# A minibinder against a Syntrophus methyltransferase domain protein

A helical tyrosine, able both to pack with its ring and to hydrogen-bond through its hydroxyl, marks the site considered here on a methyltransferase domain protein from Syntrophus. Around it lie hydrophobic and basic side chains. The binder is a 67-residue miniprotein with two helices joined by a loop.

Target sequence: MGKPGISDYDEYWDDRIERKHYQYTDVHRKIVEVAKGVLGNEQARVLDCGVGPGHVYRELSKLYEAYGLEISEKVFSLYRFDTSRIQIWDLNNGLPPFDPPLDLIIASRIIHHLADPIGFLGHVRTNLRKKGWFIGVIPNICYYHHRIKFLLGQFPPISGAHVNFQTGPTFEKMVASQGFALRQLTTPKKTIRAKFWPTVFSQDLIYVFQKSDP

Starting binder sequence: MSKKDRKELEKLFNKAERKVVKELRKSGGSGKKSSEEVEKALDKQFKVIDEFIEKVIKEEKEKEKKQ

The predicted pose of the binder on its target:
């Protein structure tokens, strides 16, 4: 009985739907679009880290050999996931091994919750084939609304406890340092401001990286 | 998307930020401002920024045609 009651859960869920429902839908749609862009019609093995309701996983499983990881047993049972492809996993332990290596790994809005994002990226690299793809989606701490709040000496309206905040540039630099090359930065947000300057005008940043050699 | 255009956009936005923060500090002593108040204060400034971005995009398209 460590969790709040049903009303607390309903309140969080309602708030997410009201504030973020469109953005969650646009974020998922954009991730799928970008994934298809880098994989094309080729046979590919794809991992979705933090499946959630399964929006990205489900769309990709129509075209590719898709796998998923999710920490919440509640979410797992609620959406009746296929246990042959989706397993319960705590990403703070990195990734389980995949053999053969994957073509694409997606981490959507999970890296800022991890205690050791550098270690996680090492597991991502190990589980990707040569020239494999990593799509990372982060909440943007430098979103214009948050900037105004910080200048007022206030904490921005960010839900939940987050342990690793990133700007666009700091995230890019961190991932690149782990043997990845940036190929694309895009945004689910449709405004001209967000498309032109996403690191300020987009709440979510969608980064596409490719594994670098040696 | 020249470096000059990016720096000008940054100047425009930084100026808008300071103006909005100054306005919000004057109007509210209670400290906490709702998301709606912040967005409303920024609406006027976004028109200027959008106009600049439209200008930059139009200029880039003209340059691409001429190569």
């Amino acid at each position: 009985m460590g969790k709040p009651g049903i009303s607390d859960y309903d309140e969080y869920w309602d708030d997410r739907i009201e504030r973020k429902h469109y953005q969650y839908t646009d974020v998922h749609r954009k991730i799928v679009e970008v994934a298809k862009g880098v994989l094309g019609n080729e046979q590919a093995r794809v991992l979705d880290c933090g499946v959630g309701p399964g929006h990205v996983y489900r769309e990709l499983s129509k075209l590719y050999e898709a796998y998923g990881l999710e920490i919440s047993e509640k979410v797992f049972s609620l959406y009746r996931f296929d246990t042959s492809r989706i397993q319960i996993w705590d990403l703070n332990n990195g990734l389980p091994p995949f053999d053969p290596p994957l073509d694409l790994i997606i981490a959507s809005r999970i890296i800022h919750h991890l205690a050791d994002p550098i270690g996680f990226l090492g597991h991502v690299r190990t589980n990707l084939r040569k020239k494999g793809w990593f799509i990372g989606v982060i909440p943007n701490i430098c979103y214009y609304h948050h900037r105004i709040k910080f200048l007022l000496g206030q904490f921005p309206p960010i839900s939940g406890a987050h342990v690793n905040f990133q700007t666009g540039p700091t995230f890019e630099k961190m991932v690149a340092s782990q043997g990845f090359a940036l190929r694309q930065l895009t945004t689910p947000k449709k405004t001209i401001r967000a498309k032109f300057w996403p690191t300020v005008f987009s709440q979510d940043l969608i980064y596409v990286f490719q594994k670098s050699d040696p | 998307m020249s470096k000059k255009d990016r720096k000008e956009l940054e100047k425009l936005f930084n100026k808008a930020e300071r103006k909005v923060v100054k306005e919000l500090r004057k109007s509210g002593g209670s400290g906490k401002k709702s998301s709606e108040e912040v967005e409303k204060a920024l609406d006027k400034q976004f028109k200027v920024i959008d106009e600049f971005i439209e200008k930059v995009i139009k200029e880039e398209k003209e340059k691409e045609k001429k190569q």

All structures and all changes in binding described here are computed predictions, untested by experiment. Each round makes one or more swaps in the parent sequence, meaning the best design up to that point, and is judged against it.

## Helix 1 and its hydrophobic partners

In round 1, V20A is predicted to strengthen binding. Binder Val20, in helix 1, only grazes target Ile148, and alanine does the same, while binder Ile49 loses its packing against target Arg193. These contacts do not explain the gain, although alanine's greater preference for helices may contribute. V20A enters the parent sequence.

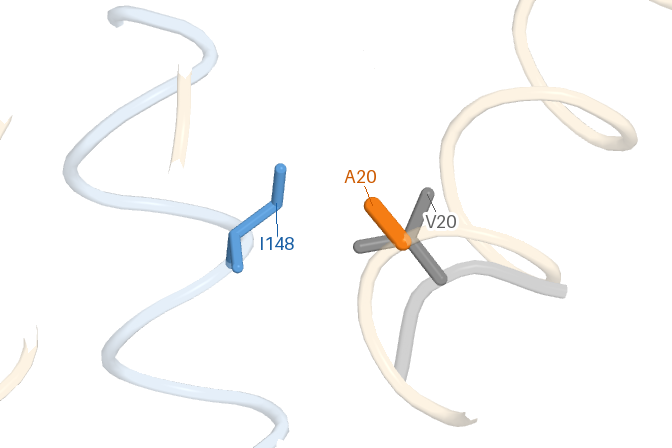
The V20A swap beside target Ile148, with the old side chain in gray, the new one in orange and the target in blue. Dashes in these pictures mark polar contacts in a single prediction; the text counts only contacts that most of the models share.

Round 2 tests F13M, and predicted binding is essentially unchanged. Binder Phe13 lies against target Tyr144, Arg147, Val200 and Phe201. Methionine keeps Val200 and Phe201 but trades the others for Trp197, so a flexible hydrophobic chain seems able to stand in for the ring. The parent sequence keeps Phe13.

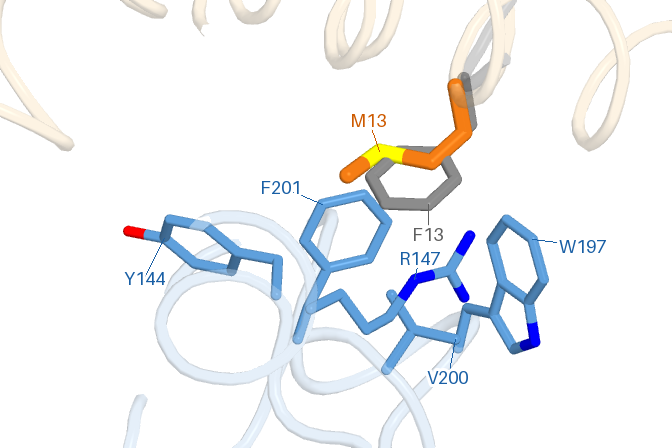
F13M among target Tyr144, Arg147, Trp197, Val200 and Phe201.

## Helix 2 and the surface around target Arg193

D50Y, in round 3, brings a large predicted loss. Binder Asp50 rests against target Ile192 and forms a salt bridge with Arg193. The tyrosine variant cannot be placed reliably on the target, so its contacts are unknown. Removal of the charge pair and the added bulk are both plausible causes, and Asp50 stays.

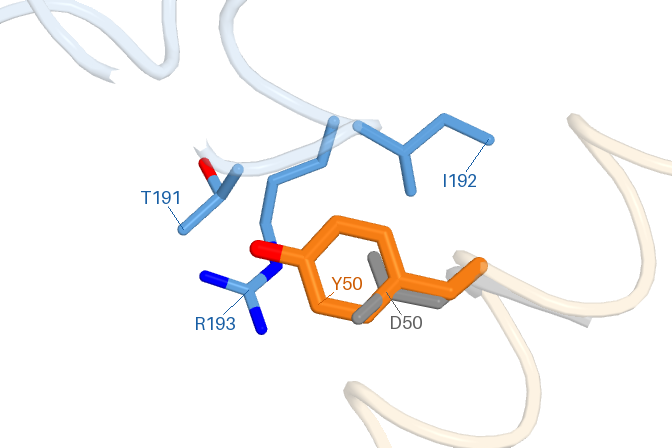
The D50Y variant laid onto the parent's pose, with target Thr191, Ile192 and Arg193.

In round 4, I57K reduces predicted binding. Binder Ile57, late in helix 2, contacts target Ile192 and Phe196. Lysine reaches both, but binder Val56 parts from target Phe196 and binder Leu42 from target Ile148. A charged side chain probably suits this nonpolar patch poorly, and the swap is dropped.

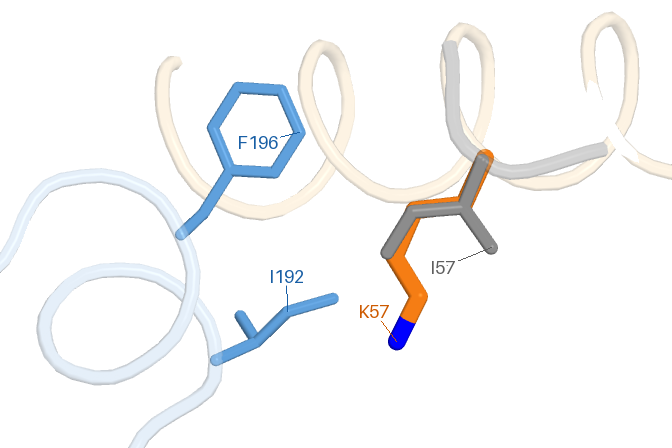
I57K next to target Ile192 and Phe196.

The swap in round 5, F46I, is predicted to weaken binding. Binder Phe46 sits among target Tyr144, Arg193 and Phe201, and isoleucine keeps the same partners. New hydrogen bonds appear elsewhere on helix 2, but binder Glu17, Val21 and Arg25 all lose contact with target Leu151. The smaller, branched side chain may fill the space less well and alter how helix 1 sits. Phe46 is retained.

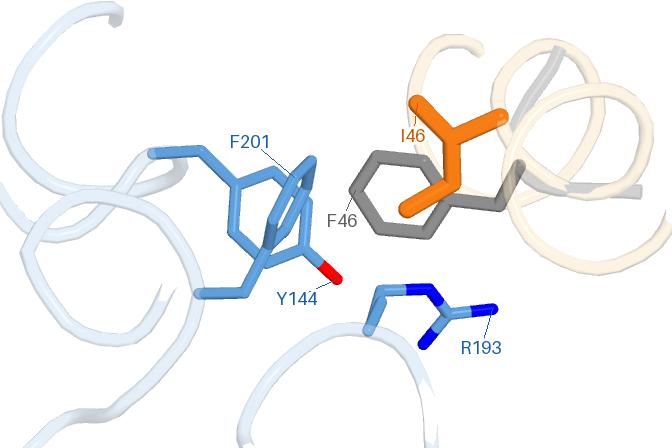
F46I with target Tyr144, Arg193 and Phe201.

## The connecting loop

Round 6 introduces K33A, giving a predicted gain. In the binder's loop, Lys33 makes a backbone hydrogen bond to target Lys149 and leans on Leu152, whereas alanine only brushes these residues and Gln154. Elsewhere, binder Ser35 gains a hydrogen bond to target Lys149, and binder Ile49 again meets target Arg193. One reading is that removing a positive charge near Lys149 relieves repulsion. The parent sequence now carries V20A/K33A.

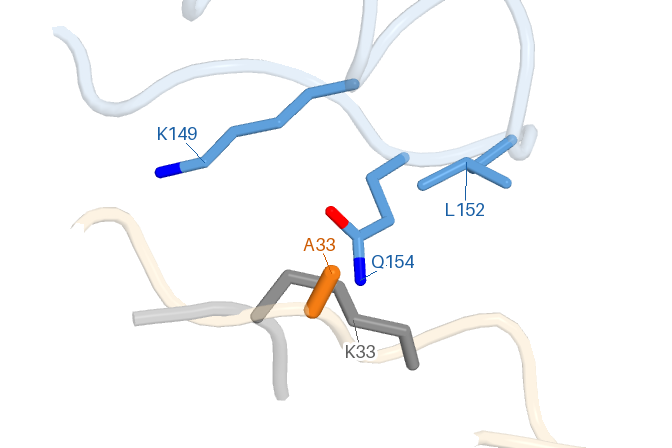
K33A near target Lys149, Leu152 and Gln154.

## The surface around target Tyr144

In round 7, R25K/F46L lowers predicted binding. At binder position 25 in helix 1, lysine still touches target Leu152 but lacks arginine's hydrogen bond to the Leu151 backbone. At position 46, leucine keeps target Tyr144 and Arg193 but loses Phe201. Binder Glu39 also gives up its hydrogen bonds to target Tyr144 and His145. Either swap could be responsible, and neither is kept.

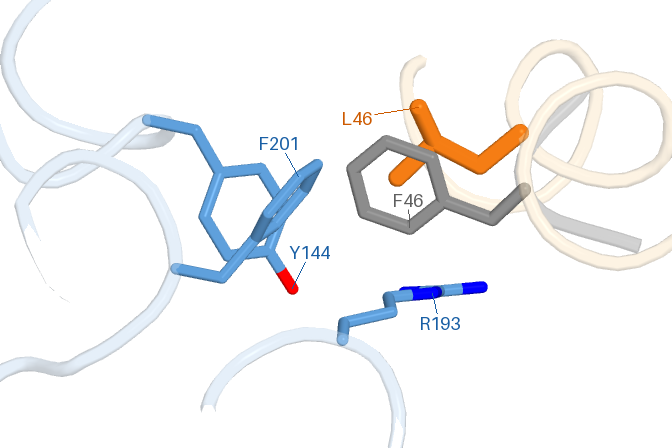
The F46L swap with target Tyr144, Arg193 and Phe201.

F46H, tested alone in round 8, is predicted to weaken binding greatly. Histidine packs against target Tyr144 and Arg193 and hydrogen-bonds to both, but loses the contact phenylalanine makes with Phe201. Binder Ile49 picks up that partner, while binder Phe13 leaves target Trp197. The new hydrogen bonds apparently fail to repay the cost of a smaller, polar ring in hydrophobic surroundings. The swap is discarded.

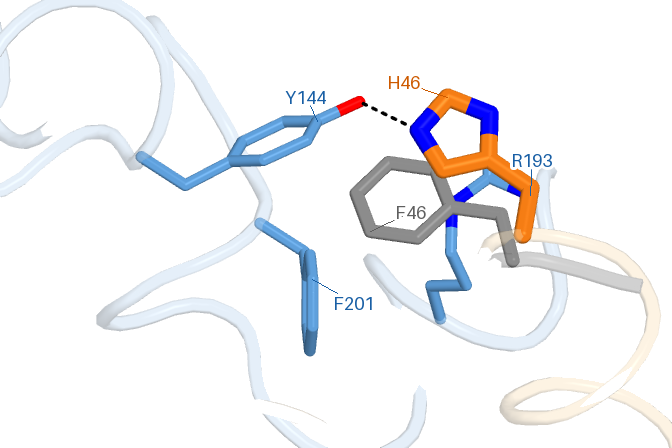
F46H among target Tyr144, Arg193 and Phe201.

Round 9 combines S35D/F46H, and predicted binding is about level with that of the parent sequence. Binder His46 again lacks the contact with target Phe201. Early in helix 2, Asp35 replaces serine's hydrogen bond to target Lys149 with a salt bridge, and also packs against and hydrogen-bonds to target His145. Since F46H alone is a large predicted loss, S35D appears to compensate, plausibly through the new charge pair. Its effect alongside Phe46 is untested, and the pair is not carried forward.

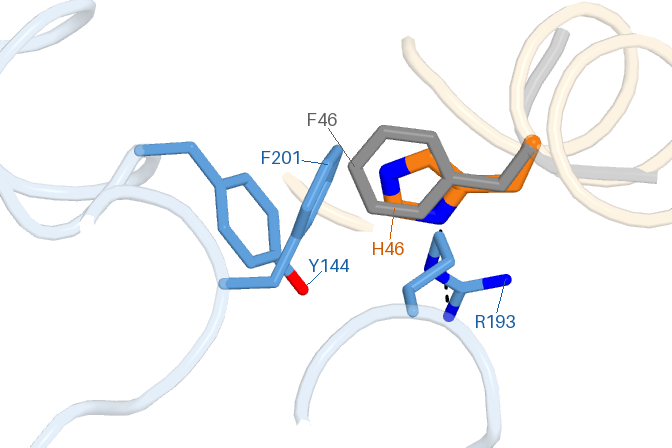
F46H in the S35D/F46H variant, with target Tyr144, Arg193 and Phe201.

With E39M in round 10, predicted binding is sharply reduced. Binder Glu39, in helix 2, hydrogen-bonds to target Tyr144 and His145 and also lies against the tyrosine. No dependable arrangement of the complex emerges for the variant. Methionine has similar reach but no carboxylate, which suggests that the polar interactions matter here. Glu39 remains.

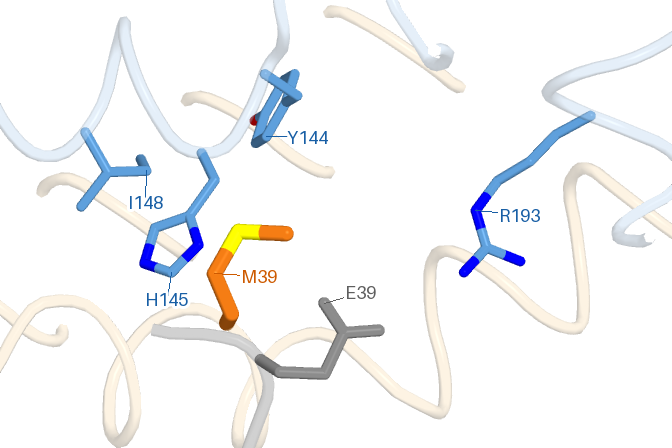
E39M with target Tyr144, His145, Ile148 and Arg193.

## The flanks near target Ile192 and Gln154

Round 11 makes the double swap I53W/E54W, at a large predicted loss. Binder Ile53 nestles among target Ile192, Arg193 and Phe196, while Glu54 scarcely reaches Ile192. The variant's position on the target is too uncertain for new contacts to be assigned. Two adjacent tryptophans may crowd the interface, but their effects cannot be separated, and both are dropped.

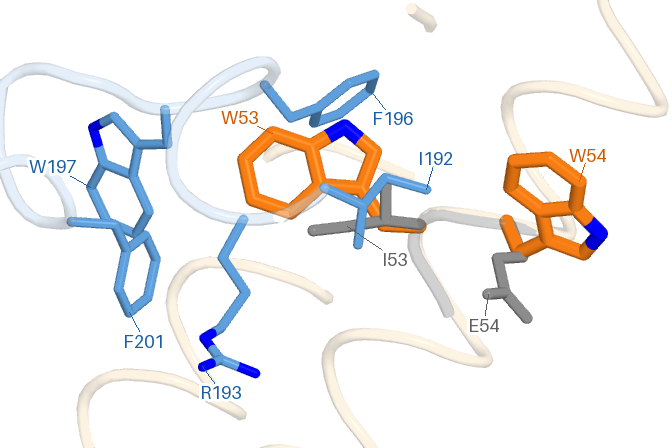
The I53W/E54W variant laid onto the parent's pose, with target Ile192, Arg193, Phe196, Trp197 and Phe201.

G31P, in round 12, leaves predicted binding much as it was. Binder Gly31 hydrogen-bonds through its backbone to target Gln154, and proline preserves this link. The loop seems to accept the more rigid residue without profiting from it, so glycine stays.

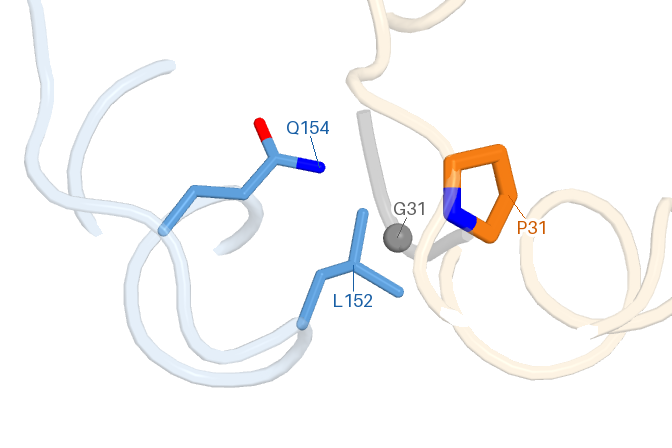
G31P beside target Leu152 and Gln154.

In round 13, E54F makes no appreciable difference to predicted binding. Binder Glu54 has only a glancing contact with target Ile192, and phenylalanine finds no lasting partner. Some packing lapses elsewhere, including that of binder Asp50 against Ile192. Position 54 appears too peripheral to use an aromatic ring, and the swap is not adopted.

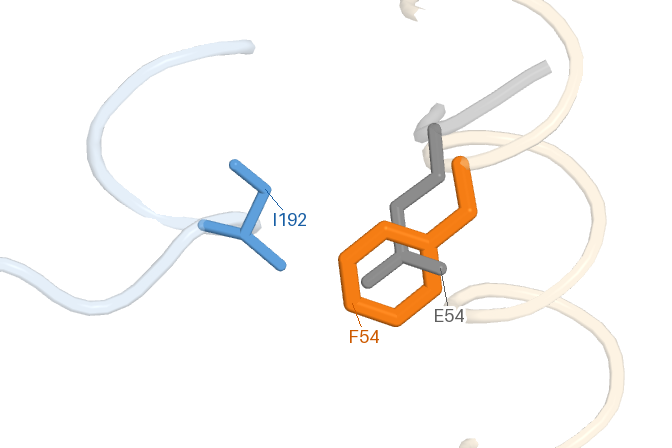
E54F near target Ile192.

## Polar contacts of helix 2 and the loop

E39Q, the swap in round 14, is predicted to weaken binding severely. The hydrogen bonds from binder Glu39 to target Tyr144 and His145 disappear, and glutamine instead touches target Trp13, outside the original site. Binder Arg25 loses target Leu151 and Leu152, and binder Gly31 loses target Gln154, consistent with a shifted pose. Glutamine nearly matches glutamate in shape, so this result and E39M together point to a need for the charged carboxylate. The parent sequence keeps Glu39.

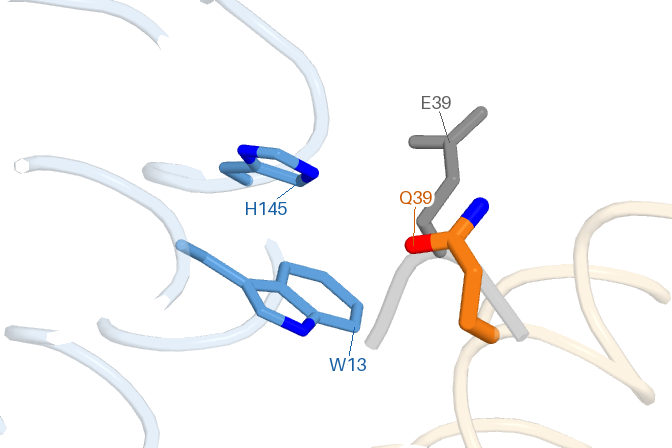
E39Q with the old binder laid onto the new pose, showing target Trp13 and His145.

Round 15 tries G31E, which gives a predicted loss. The backbone hydrogen bond to target Gln154 survives, and binder Ser30 adds another. Farther away, binder Glu39 loses its hydrogen bond to target Tyr144, binder Arg25 leaves target Leu152, and packing around target His145 is rearranged. The local contacts do not account for the result; as proline is tolerated here, these indirect changes are a likelier cause than a strict need for glycine. The swap is set aside.

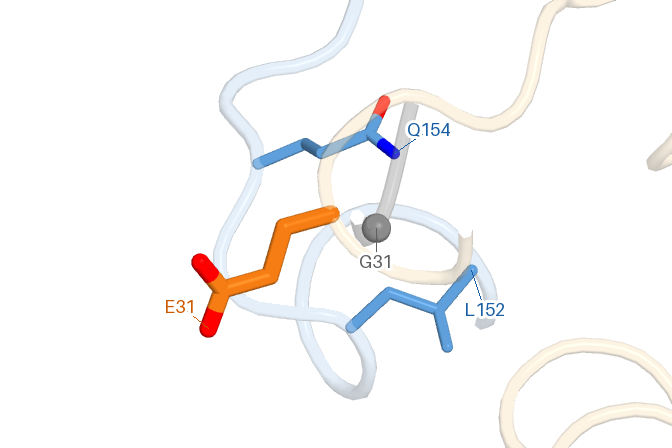
G31E beside target Leu152 and Gln154.

## The hydrophobic faces of both helices

In round 16, I57L is about neutral for predicted binding. Leucine, like isoleucine, lies against target Ile192 and Phe196, and binder Val38 gains a contact with target Lys149. Taken with I57K, this suggests that nonpolar character matters more at position 57 than the exact branching. Ile57 is retained.

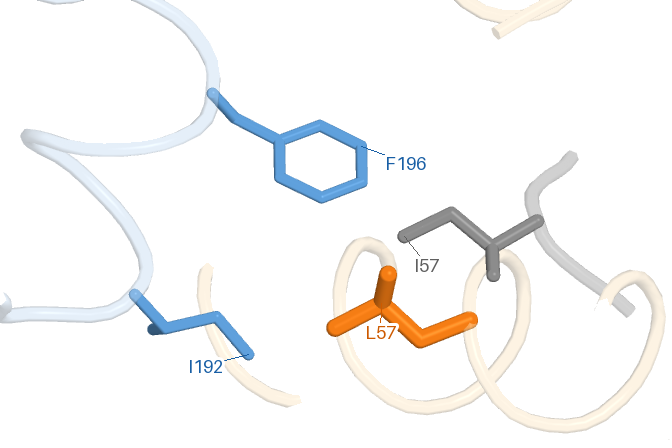
I57L next to target Ile192 and Phe196.

Round 17 pairs F13Y/V38I, and predicted binding is improved. Binder Tyr13 keeps the phenylalanine's contacts with target Tyr144, Arg147, Trp197, Val200 and Phe201, with no hydrogen bond to the target evident for its hydroxyl. In helix 2, Ile38 keeps valine's packing against target His145 and Ile148 and extends to Lys149.

Nearby, binder Glu39 gains packing against target His145, and binder Ile49 moves from target Arg193 to Phe201. Binder Ser35 loses its hydrogen bond to target Lys149, and binder Asp50 its packing against Arg193, though the salt bridge persists. Slightly larger side chains may fill the interface better, but neither swap can be credited alone. Both enter the parent sequence.

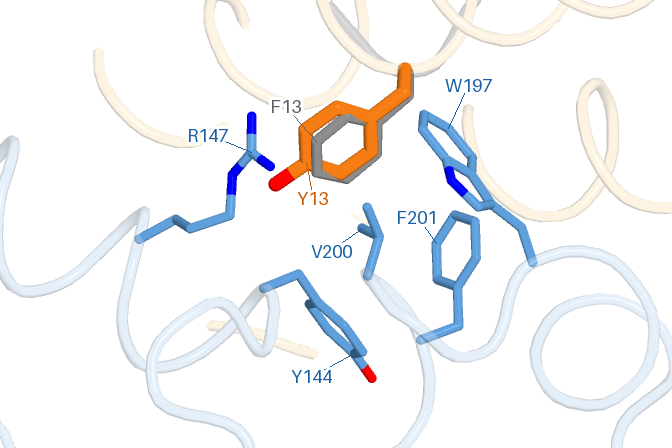
F13Y among target Tyr144, Arg147, Trp197, Val200 and Phe201.

## The interface as a whole

The best design overall carries F13Y/V20A/K33A/V38I. It is predicted to bind far better than the starting design, and its interface is modelled with confidence.

Final binder sequence: MSKKDRKELEKLYNKAERKAVKELRKSGGSGKASSEEIEKALDKQFKVIDEFIEKVIKEEKEKEKKQ

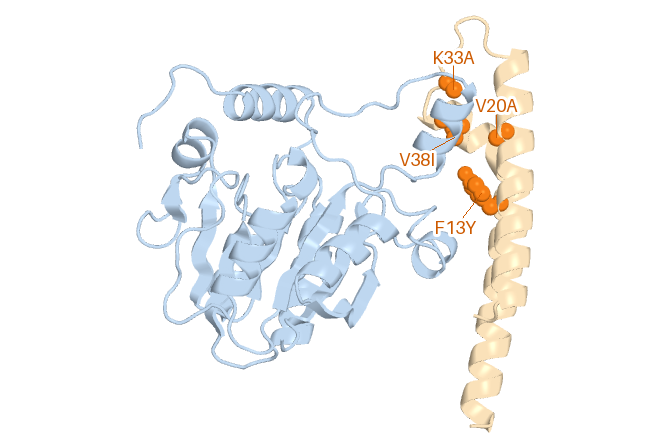
The whole final complex, with the target in pale blue, the binder in pale orange and the side chains that differ from the start as orange spheres.

The predictions favor a hydrophobic face on both helices, supported by acidic side chains at specific points. Binder position 39 calls for glutamate, directed at target Tyr144 and His145, and position 50 favors aspartate paired with target Arg193, although tyrosine is the only alternative tested there. Between them, position 46 prefers phenylalanine to isoleucine or histidine for packing against target Tyr144, Arg193 and Phe201.

Around this core, the models favor a large hydrophobic or aromatic residue at binder position 13, with tyrosine there and isoleucine at 38 the best combination tried. Aliphatic side chains at 53 and 57 cover target Ile192 and Phe196, and binder Arg25 holds the backbone of target Leu151. Alanine is favored at 20 and 33, showing that predicted gains can come from side chains that contribute little direct contact. Aspartate at 35, facing target Lys149, is promising but supported only in the presence of His46.

The predictions argue against neutralizing binder Glu39, replacing Asp50 with a bulky ring, placing lysine at 57 or glutamate at 31, and putting tryptophans at both 53 and 54. They also suggest that extra hydrogen bonds are a poor exchange for well-fitted nonpolar packing at position 46.